An aspartate at the end of a helical stretch, with a lysine just before it and another aspartate in the loop beyond, marks this site on a DUF6894 family protein from Phyllobacteriaceae. The binder is an antibody Fv. All structures here, and all verdicts on binding, are computed rather than measured.

Target sequence: MPRYFFHVAGECARTAANSDIELPDPNAAWSEAITTCGEMIKDLDGTLPIGTDWKMEVADDDGPIFVISVRSARLR

Starting design: VH: DVKLVESGGGLVKLGGSLKLSCAASGFTDDSPKMSWVRQTPEKRLELVAVIYYSGAIRYYPDTVKGRFTISRDNAQNTLYLQMSSLKSEDTALYYCARKYREDGKIDTYWGQGTTLTVSS VL: DVVMTQTPLSLPVSLGDQASISCRSSQSLLLSNGINLLHWYLQKPGQSPKLLIYKASIRASGVPDRFSGSGSGTDFTLKISRVEAEDLGVYFCSQSFTQFVTFGGGTKLEIK

Here is the predicted structure of the unmutated complex.
Amino acid sequence: MPRYFFHVAGECARTAANSDIELPDPNAAWSEAITTCGEMIKDLDGTLPIGTDWKMEVADDDGPIFVISVRSARLR
Amino acid sequence: DVKLVESGGGLVKLGGSLKLSCAASGFTDDSPKMSWVRQTPEKRLELVAVIYYSGAIRYYPDTVKGRFTISRDNAQNTLYLQMSSLKSEDTALYYCARKYREDGKIDTYWGQGTTLTVSS
Amino acid sequence: DVVMTQTPLSLPVSLGDQASISCRSSQSLLLSNGINLLHWYLQKPGQSPKLLIYKASIRASGVPDRFSGSGSGTDFTLKISRVEAEDLGVYFCSQSFTQFVTFGGGTKLEIK
């Protein structure tokens, strides 16, 4: 099965170590990325500052495939 | 009642291998990240490995990277640490730990630990 | 790695005394929103560590108000206003600012 690499960056993420996992295809990798992204943001326990970027990048052996970006802004 | 129970520790020779287990019970699914933390004979606490629910994200400090593998079986609520190429510095009491959120407050649960002794 | 330095290493006290424990980090633990990712644990004799204070100053569930945490950035303090026998053990500070959580070397609170 193809190998996928997950990398997290942002103020609260602090250059997360990459992990690899074997998944059947890119759709499975995307589903995994969505689930894990939610998990990691929840694990911040509300500490993520407004206006900072938080990103999860997913790659295979050929390079980056997709990214999830979480952004926030103060409107008042 | 929440509970974490580590097992599988023992006496192992230099360069040997051992697999630790941690059984979790009573937790909701709010905080599925789990960790292994060890306490050395000098009583220092050191993070050894972290895993998120699916296993897609795992972290190891350089001291154990390449030698230790964290994994989990979510159906059995069990966390594992496969250790290989063991060194004298790996002698420690090994805890599994996880976070738990309740009513806006955070707590952290640790098991009682299981002891690894690495002998020459 | 973030180095956490605790002082003193041993703190002998009489019951009813005030106790103060210092923790210093090698880099700031302060987020841009003013939150400090510094935590305190108590390990009682024969037990595993238990969370005492999180985010520098918030008491965990069931922790009496004689425990208080303060400080910001690199310098943090845990205070116990009136030491009781159940407070004896080793206190650890810890940071979660980086993905690799690190701990202070511990402070043993013991009866003299």
């Amino acid at each position: 099965m193809p190998r996928y690499f997950f990398h997290v960056a942002g103020e609260c993420a602090r250059t997360a170590a990459n992990s690899d996992i074997e998944l059947p295809d890119p759709n499975a990798a995307w589903s995994e990325a969505i689930t894990t992204c939610g998990e990691m943001i929840k694990d911040l326990d509300g500490t993520l500052p407004i206006g900072t970027d938080w990103k999860m990048e997913v790659a295979d052996d050929d390079g980056p495939i997709f990214v999830i970006s979480v952004r926030s802004a103060r409107l008042r | 009642d929440v509970k974490l129970v580590e097992s599988g520790g023992g006496l192992v020779k230099l360069g040997g291998s051992l697999k630790l287990s941690c059984a979790a019970s009573g937790f909701t699914d709010d905080s599925p990240k789990m960790s292994w933390v060890r306490q050395t004979p000098e009583k220092r606490l050191e993070l050894v490995a972290v895993i998120y629910y699916s296993g897609a994200i795992r972290y190891y400090p350089d001291t154990v990277k390449g030698r230790f593998t964290i994994s989990r079986d979510n159906a059995q609520n069990t966390l594992y640490l496969q250790m290989s190429s063991l060194k004298s510095e790996d002698t420690a009491l090994y805890y599994c730990a996880r976070k738990y959120r309740e009513d806006g407050k955070i707590d952290t649960y640790w098991g009682q630990g299981t002891t690894l002794t690495v002998s020459s | 790695d973030v180095v956490m330095t605790q002082t003193p290493l041993s703190l002998p006290v009489s019951l009813g005394d005030q106790a103060s424990i210092s923790c210093r980090s090698s880099q700031s633990l302060l987020l841009s929103n003013g939150i400090n990712l510094l935590h305190w644990y108590l390990q009682k004799p024969g037990q595993s560590p238990k969370l005492l204070i999180y985010k520098a100053s918030i008491r965990a569930s069931g922790v009496p108000d004689r425990f208080s945490g303060s400080g910001s950035g690199t310098d943090f303090t845990l205070k116990i206003s009136r030491v009781e026998a159940e407070d004896l053990g080793v206190y650890f500070c810890s940071q979660s600012f980086t993905q690799f959580v690190t701990f202070g070397g511990g402070t043993k609170l013991e009866i003299k």

Binder residues carry HC (heavy chain) or LC (light chain), numbered sequentially along each chain; unlabelled residues are the target's. Initially, HC Lys33 and HC Lys99 pair with that aspartate, Asp43. CDR-H2 spans the helix and neighbouring strands, while the light chain meets loops.

## Step 1: HC 56, HC 101 and LC 99

HC A56K + HC R101K + LC Q99L is predicted to bind more tightly. HC Lys56 gives up the alanine's packing on Phe6 and Ile21 but stays against Glu32, whose charge may suit it. HC Lys101 keeps the Asp45 salt bridge without the hydrogen bond to Lys42's backbone, and LC Leu99 lets go of Thr15 and Ala16. These contacts do not clearly explain the gain. All three substitutions are carried forward.

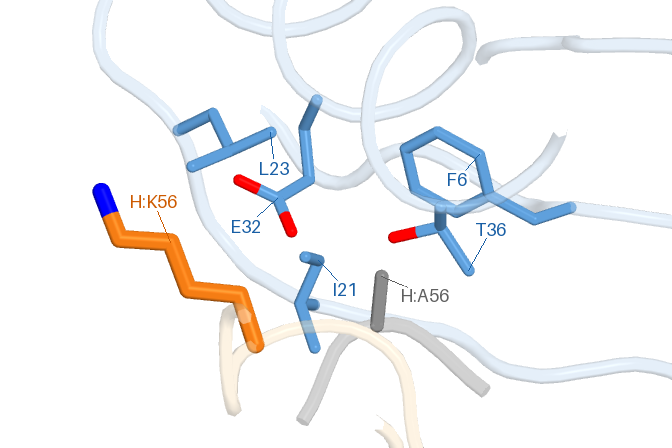
HC A56K near Phe6, Ile21 and Glu32, with the old side chain gray, the new one orange and target residues blue. Only one of the repeated predictions is pictured each time, with dashes for its possible hydrogen bonds; the text goes by what most predictions agree on, which may be fewer bonds.

## Step 2: HC 56, HC 101 and LC 96

With HC K56S + HC K101R + LC S96T, predicted binding weakens. HC Ser56 adds hydrogen bonds to Ser19, Glu32 and Thr36, HC Arg101 regains the Lys42 backbone, and LC 96 makes no steady contact either way. Losing a positive charge beside Glu32 may outweigh the new bonds.

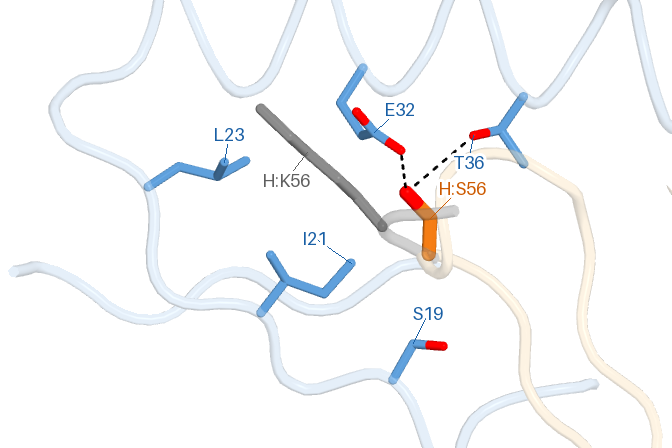
HC K56S beside Ser19, Glu32 and Thr36.

## Step 3: HC 52, HC 58 and LC 97

HC Y52T + HC R58S + LC F97Y is predicted to bind far more weakly. The HC Tyr52 ring lies across Glu39, Met40 and Asp43, whereas threonine only grazes Glu39, the likeliest cost. HC Ser58 keeps its backbone bond to Ser19, and LC Tyr97 gains a hydrogen bond to Arg14.

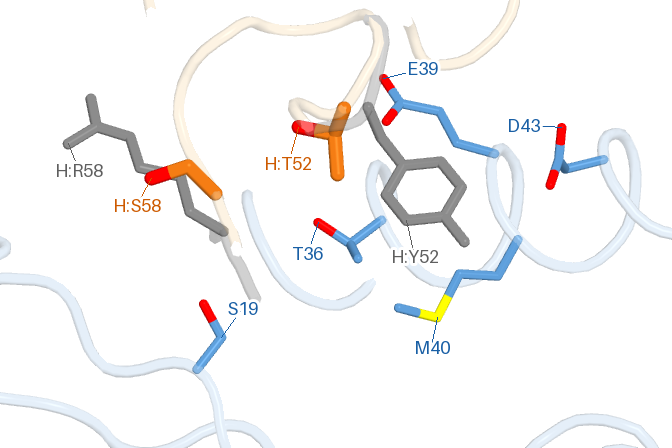
HC Y52T + HC R58S with Ser19, Glu39, Met40 and Asp43.

## Step 4: HC 30, HC 106 and LC 55

The model expects weaker binding from HC D30Q + HC I106H + LC K55L. Neutral HC Gln30 loses the aspartate's salt bridge to Lys42, a plausible cause. HC His106 still rests on Asp45, and LC Leu55 settles against Thr47.

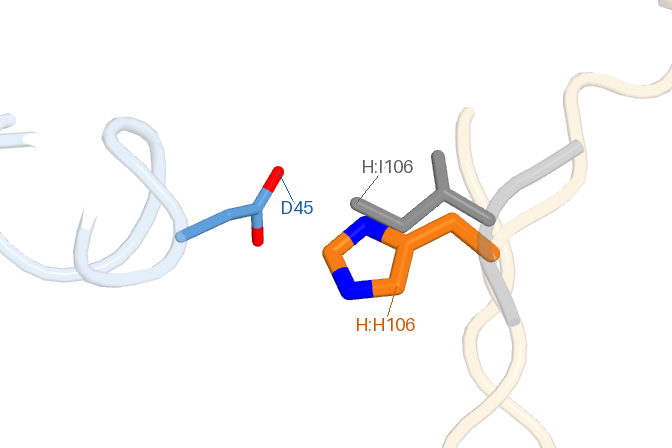
HC I106H next to Asp45.

## Step 5: HC 58 and HC 59

Tighter binding is predicted for HC R58N + HC Y59F. HC Asn58 preserves the backbone bond to Ser19. Without its hydroxyl, the HC 59 ring loses a hydrogen bond to Phe6's backbone and leaves Met40, but gains Val8 while staying on Ala17, Asn18 and Ser19. A nonpolar ring may suit this strand surface better, though neither substitution is tested alone. Both join the best design so far.

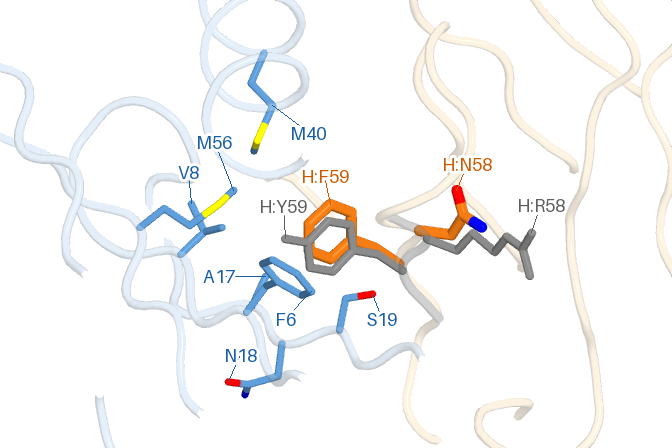
HC R58N + HC Y59F near Val8, Ala17, Asn18 and Ser19.

## Step 6: HC 99 and HC 101

HC K99H + HC K101R sharply weakens predicted binding. HC Lys99 forms salt bridges to Asp43 and Asp45; histidine, shorter and mostly neutral, hardly reaches Asp43. HC Arg101 touches Asp45 but makes no salt bridge here. The acidic pair thus loses much of its charge pairing, which probably explains the drop.

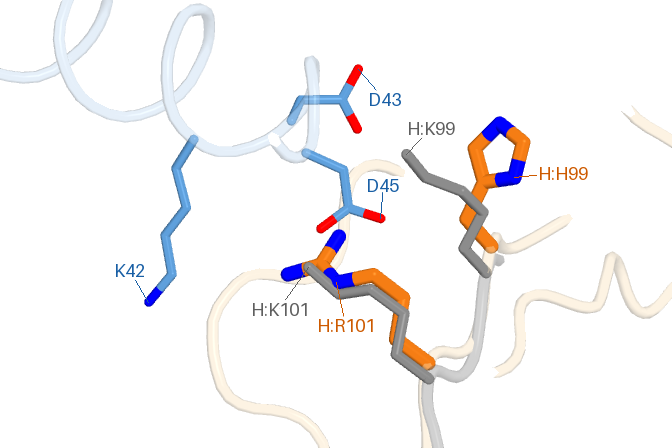
HC K99H + HC K101R facing Lys42, Asp43 and Asp45.

## Step 7: HC 32, HC 57 and HC 101

HC P32K + HC I57S + HC K101N should bind far more weakly, according to the prediction. HC Lys32 loses the proline's close fit against Glu39, Lys42 and Asp43. HC Ser57 trades packing on Phe6 and Glu32 for hydrogen bonds to Glu32 and Thr36, and HC Asn101 loses the Asp45 salt bridge. Any of these could contribute.

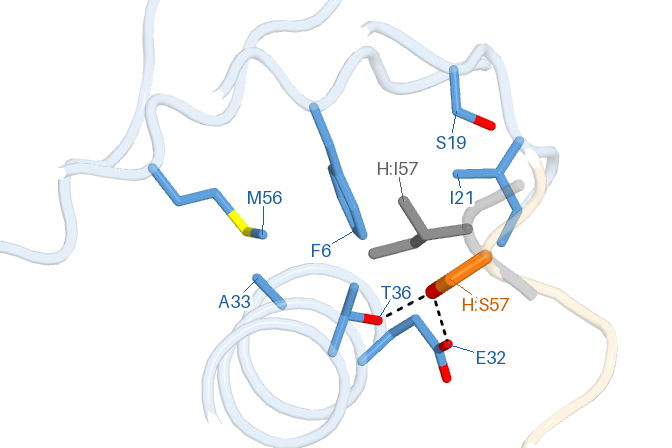
HC I57S among Phe6, Glu32 and Thr36.

## Step 8: HC 33 and HC 59

Predicted binding falls steeply with HC K33N + HC F59L. HC Asn33 offers Asp43 a hydrogen bond in place of a salt bridge, and HC Leu59 retains only Ala17 from the ring's footprint. Both the charge and the broad, flat surface may be missed.

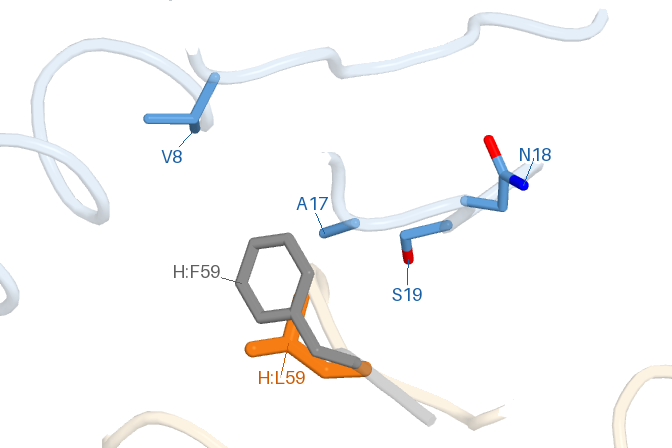
HC F59L with Val8, Ala17, Asn18 and Ser19.

## Step 9: HC 30, HC 33 and HC 59

For HC D30E + HC K33H + HC F59V, the prediction is much weaker binding. HC Glu30 keeps the Lys42 salt bridge but loses the packing and backbone bond. HC His33 hydrogen-bonds to Asp43 without pairing charges, and little HC Val59 just brushes Ser19, leaving the strands largely uncovered.

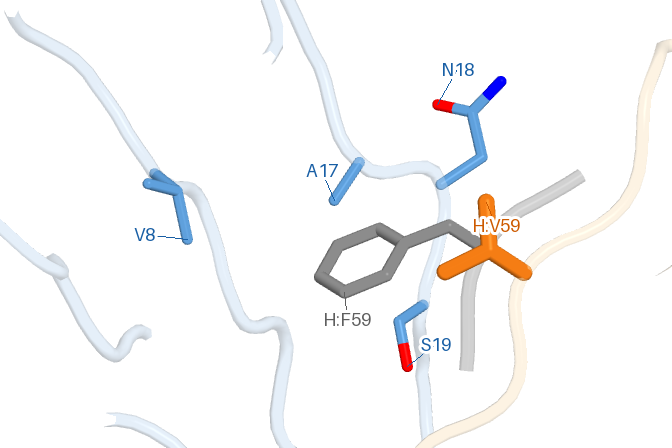
HC F59V opposite Val8, Ala17, Asn18 and Ser19.

## Step 10: HC 52 and LC 97

HC Y52V + LC F97G is predicted to bind much more weakly. HC Val52 reaches Glu39 but neither Met40 nor Asp43, and LC Gly97 has no side chain to lay against Arg14. Removing these rings probably leaves gaps.

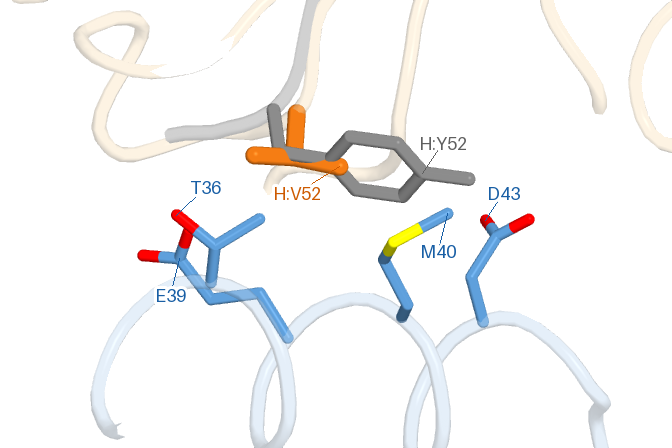
HC Y52V beside Glu39, Met40 and Asp43.

## Step 11: HC 30 and HC 33

A large loss of binding is predicted for HC D30Y + HC K33Y. The tyrosines still touch Lys42 and Asp43, respectively, but both salt bridges disappear. Bulk appears to be a poor replacement for complementary charge here.

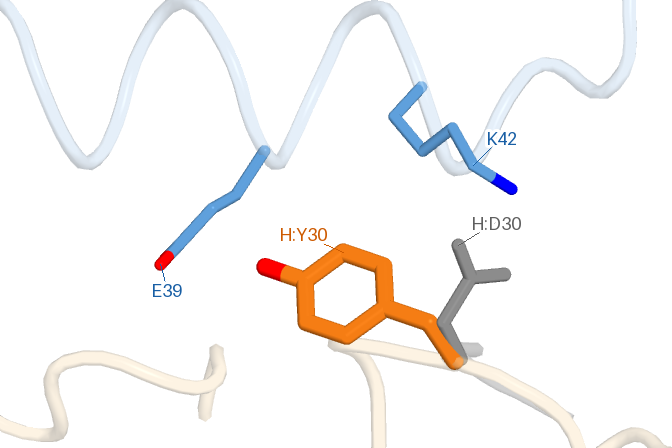
HC D30Y near Glu39 and Lys42.

## Step 12: HC 52 and HC 58

HC Y52L + HC N58R gives far weaker predicted binding. HC Leu52 covers Glu39 and Met40 but misses Asp43. HC Arg58 keeps the Ser19 bond, which uses the backbone and survives every side chain tried there. As with threonine and valine, the missing ring at HC 52 is a reasonable suspect.

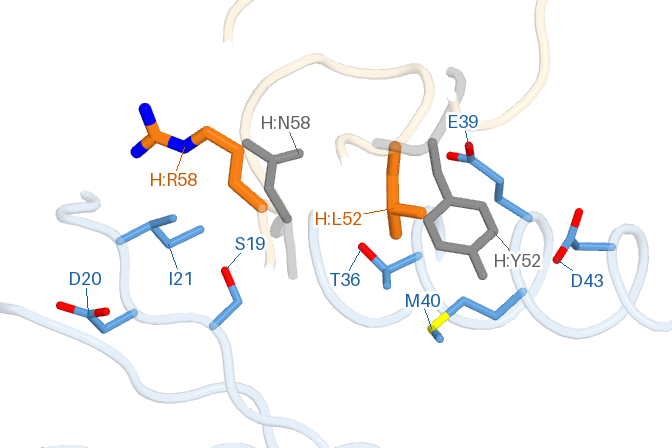
HC Y52L + HC N58R with Ser19, Glu39, Met40 and Asp43.

## Step 13: HC 59 and LC 99

HC F59Y + LC L99Q restores two starting residues and is predicted to bind far more weakly. HC Tyr59 now rests only on Ala17, while LC Gln99 regains Thr15 and Ala16. Elsewhere, HC Asp30 loses Lys42, so the cost may come partly from a shift across the interface.

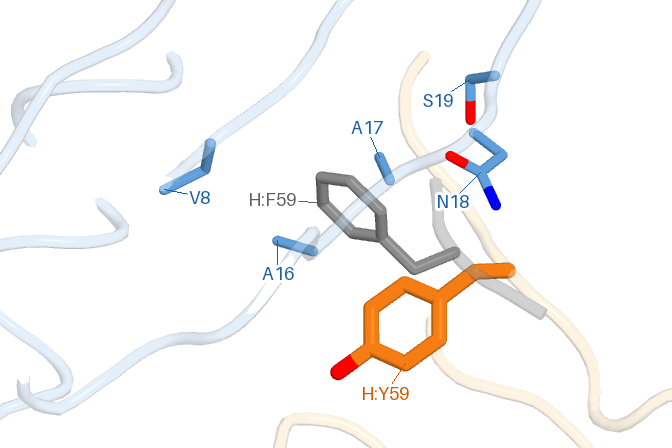
HC F59Y by Val8, Ala17, Asn18 and Ser19.

## Step 14: HC 32 and LC 98

The calculation points to weaker binding for HC P32R + LC T98S. HC Arg32 forms a salt bridge to Asp45 but abandons the proline's packing on Glu39, Lys42 and Asp43. LC Ser98 swaps packing on Thr15 for a hydrogen bond. The new polar contacts apparently do not repay the lost fit.

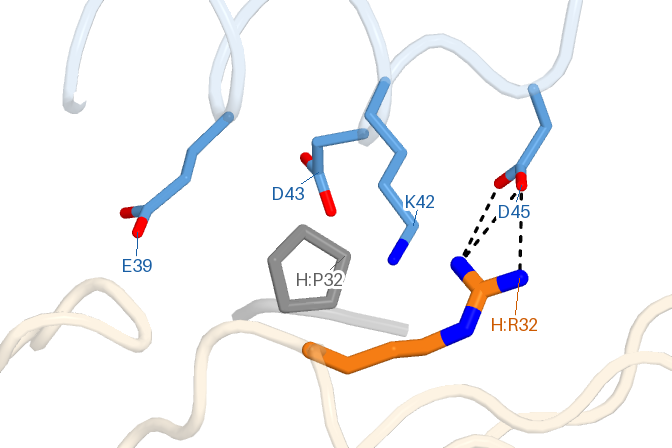
HC P32R with Glu39, Lys42, Asp43 and Asp45.

## Step 15: HC 57 and LC 37

HC I57Y + LC L37Y is predicted to bind far more weakly, and its placement on the target is too uncertain to read contacts from. HC Ile57 fits against Phe6, Glu32 and Thr36, where tyrosine may be too large. LC Leu37 only skims Arg14, but its replacement could also be responsible.

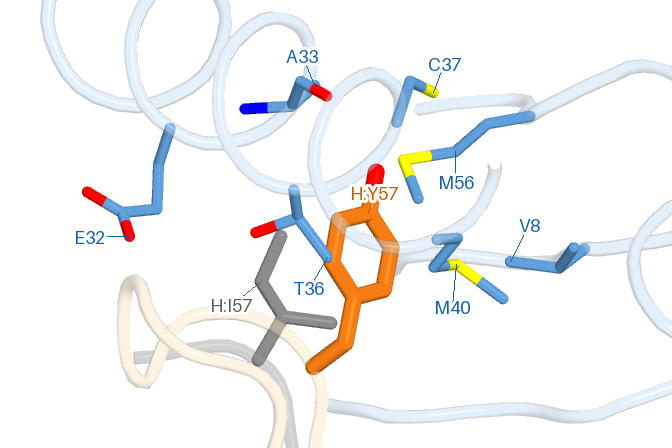
HC I57Y laid onto the earlier design's pose, near Glu32, Thr36 and Met40.

## Step 16: HC 53 and HC 59

With HC Y53W + HC F59H, expected binding is much weaker. HC Trp53 preserves the backbone bond to Glu39. The smaller, more polar HC His59 leaves Val8 and the Ala17 to Ser19 strand for Met40, suggesting that a ring alone is not enough.

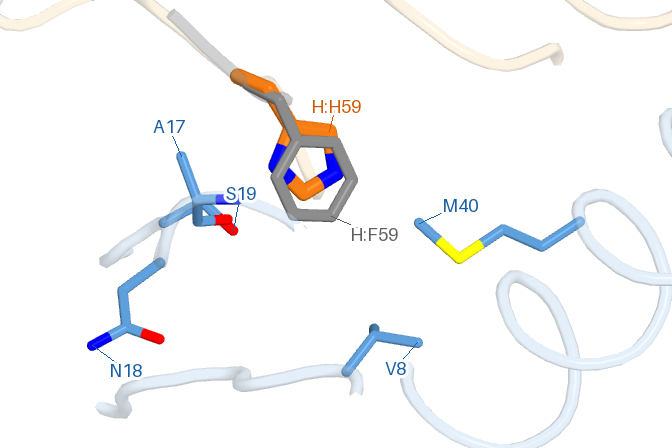
HC F59H among Val8, Ala17, Ser19 and Met40.

## Step 17: HC 54 and LC 32

HC S54D + LC S32K is predicted to bind much more weakly. HC Asp54 keeps the backbone bond to Glu39 and touches Thr35, but brings negative charge close to Glu32. LC Lys32, replacing a serine that grazes Pro49, gains a salt bridge to Glu11. Repulsion at the acidic helix is the likelier problem.

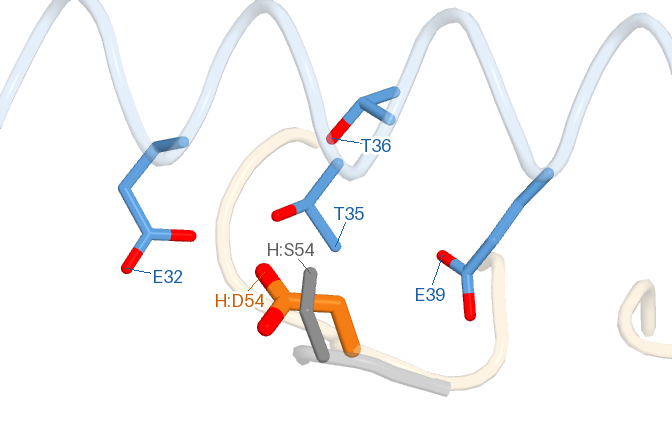
HC S54D near Glu32, Thr35 and Glu39.

## What the target wants

The best design overall comes from step 5 and carries HC A56K + HC R58N + HC Y59F + HC R101K + LC Q99L. It is predicted to bind far more tightly than the start, with a confidently modelled interface.

Final design: VH: DVKLVESGGGLVKLGGSLKLSCAASGFTDDSPKMSWVRQTPEKRLELVAVIYYSGKINFYPDTVKGRFTISRDNAQNTLYLQMSSLKSEDTALYYCARKYKEDGKIDTYWGQGTTLTVSS VL: DVVMTQTPLSLPVSLGDQASISCRSSQSLLLSNGINLLHWYLQKPGQSPKLLIYKASIRASGVPDRFSGSGSGTDFTLKISRVEAEDLGVYFCSQSFTLFVTFGGGTKLEIK

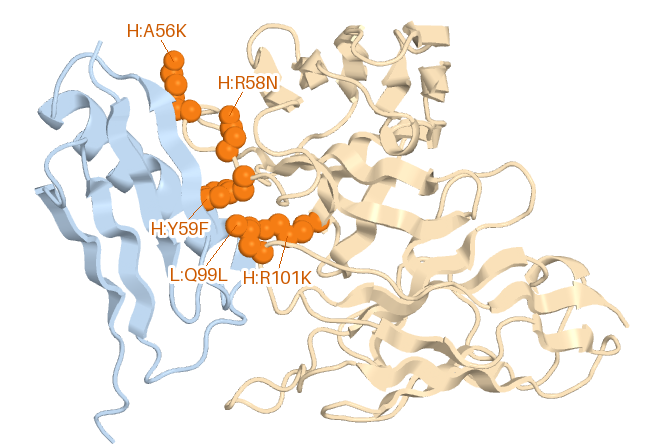
The final complex, with the target pale blue, the binder pale orange and side chains that differ from the start as orange spheres.

Substitutions always came in groups, so preferences at single positions remain inferences. The predictions favor matched charges at the end of the helix: lysines at HC 33, HC 99 and HC 101 for Asp43 and Asp45, and aspartate at HC 30 for Lys42. They also favor close packing, with proline at HC 32 and tyrosine at HC 52 on the helix, isoleucine at HC 57 against Phe6, and phenylalanine at HC 59 over Val8 and Ala17 to Ser19. Lysine at HC 56 suits the neighbourhood of Glu32. HC 53, HC 54 and HC 58 contribute backbone bonds, while the light chain rests on Arg14, Thr15, Thr47 and Pro49.

The predictions argue against neutralizing the salt bridges, shrinking either key ring, enlarging HC 57, placing an acid near Glu32, or giving up snug packing for an extra polar contact.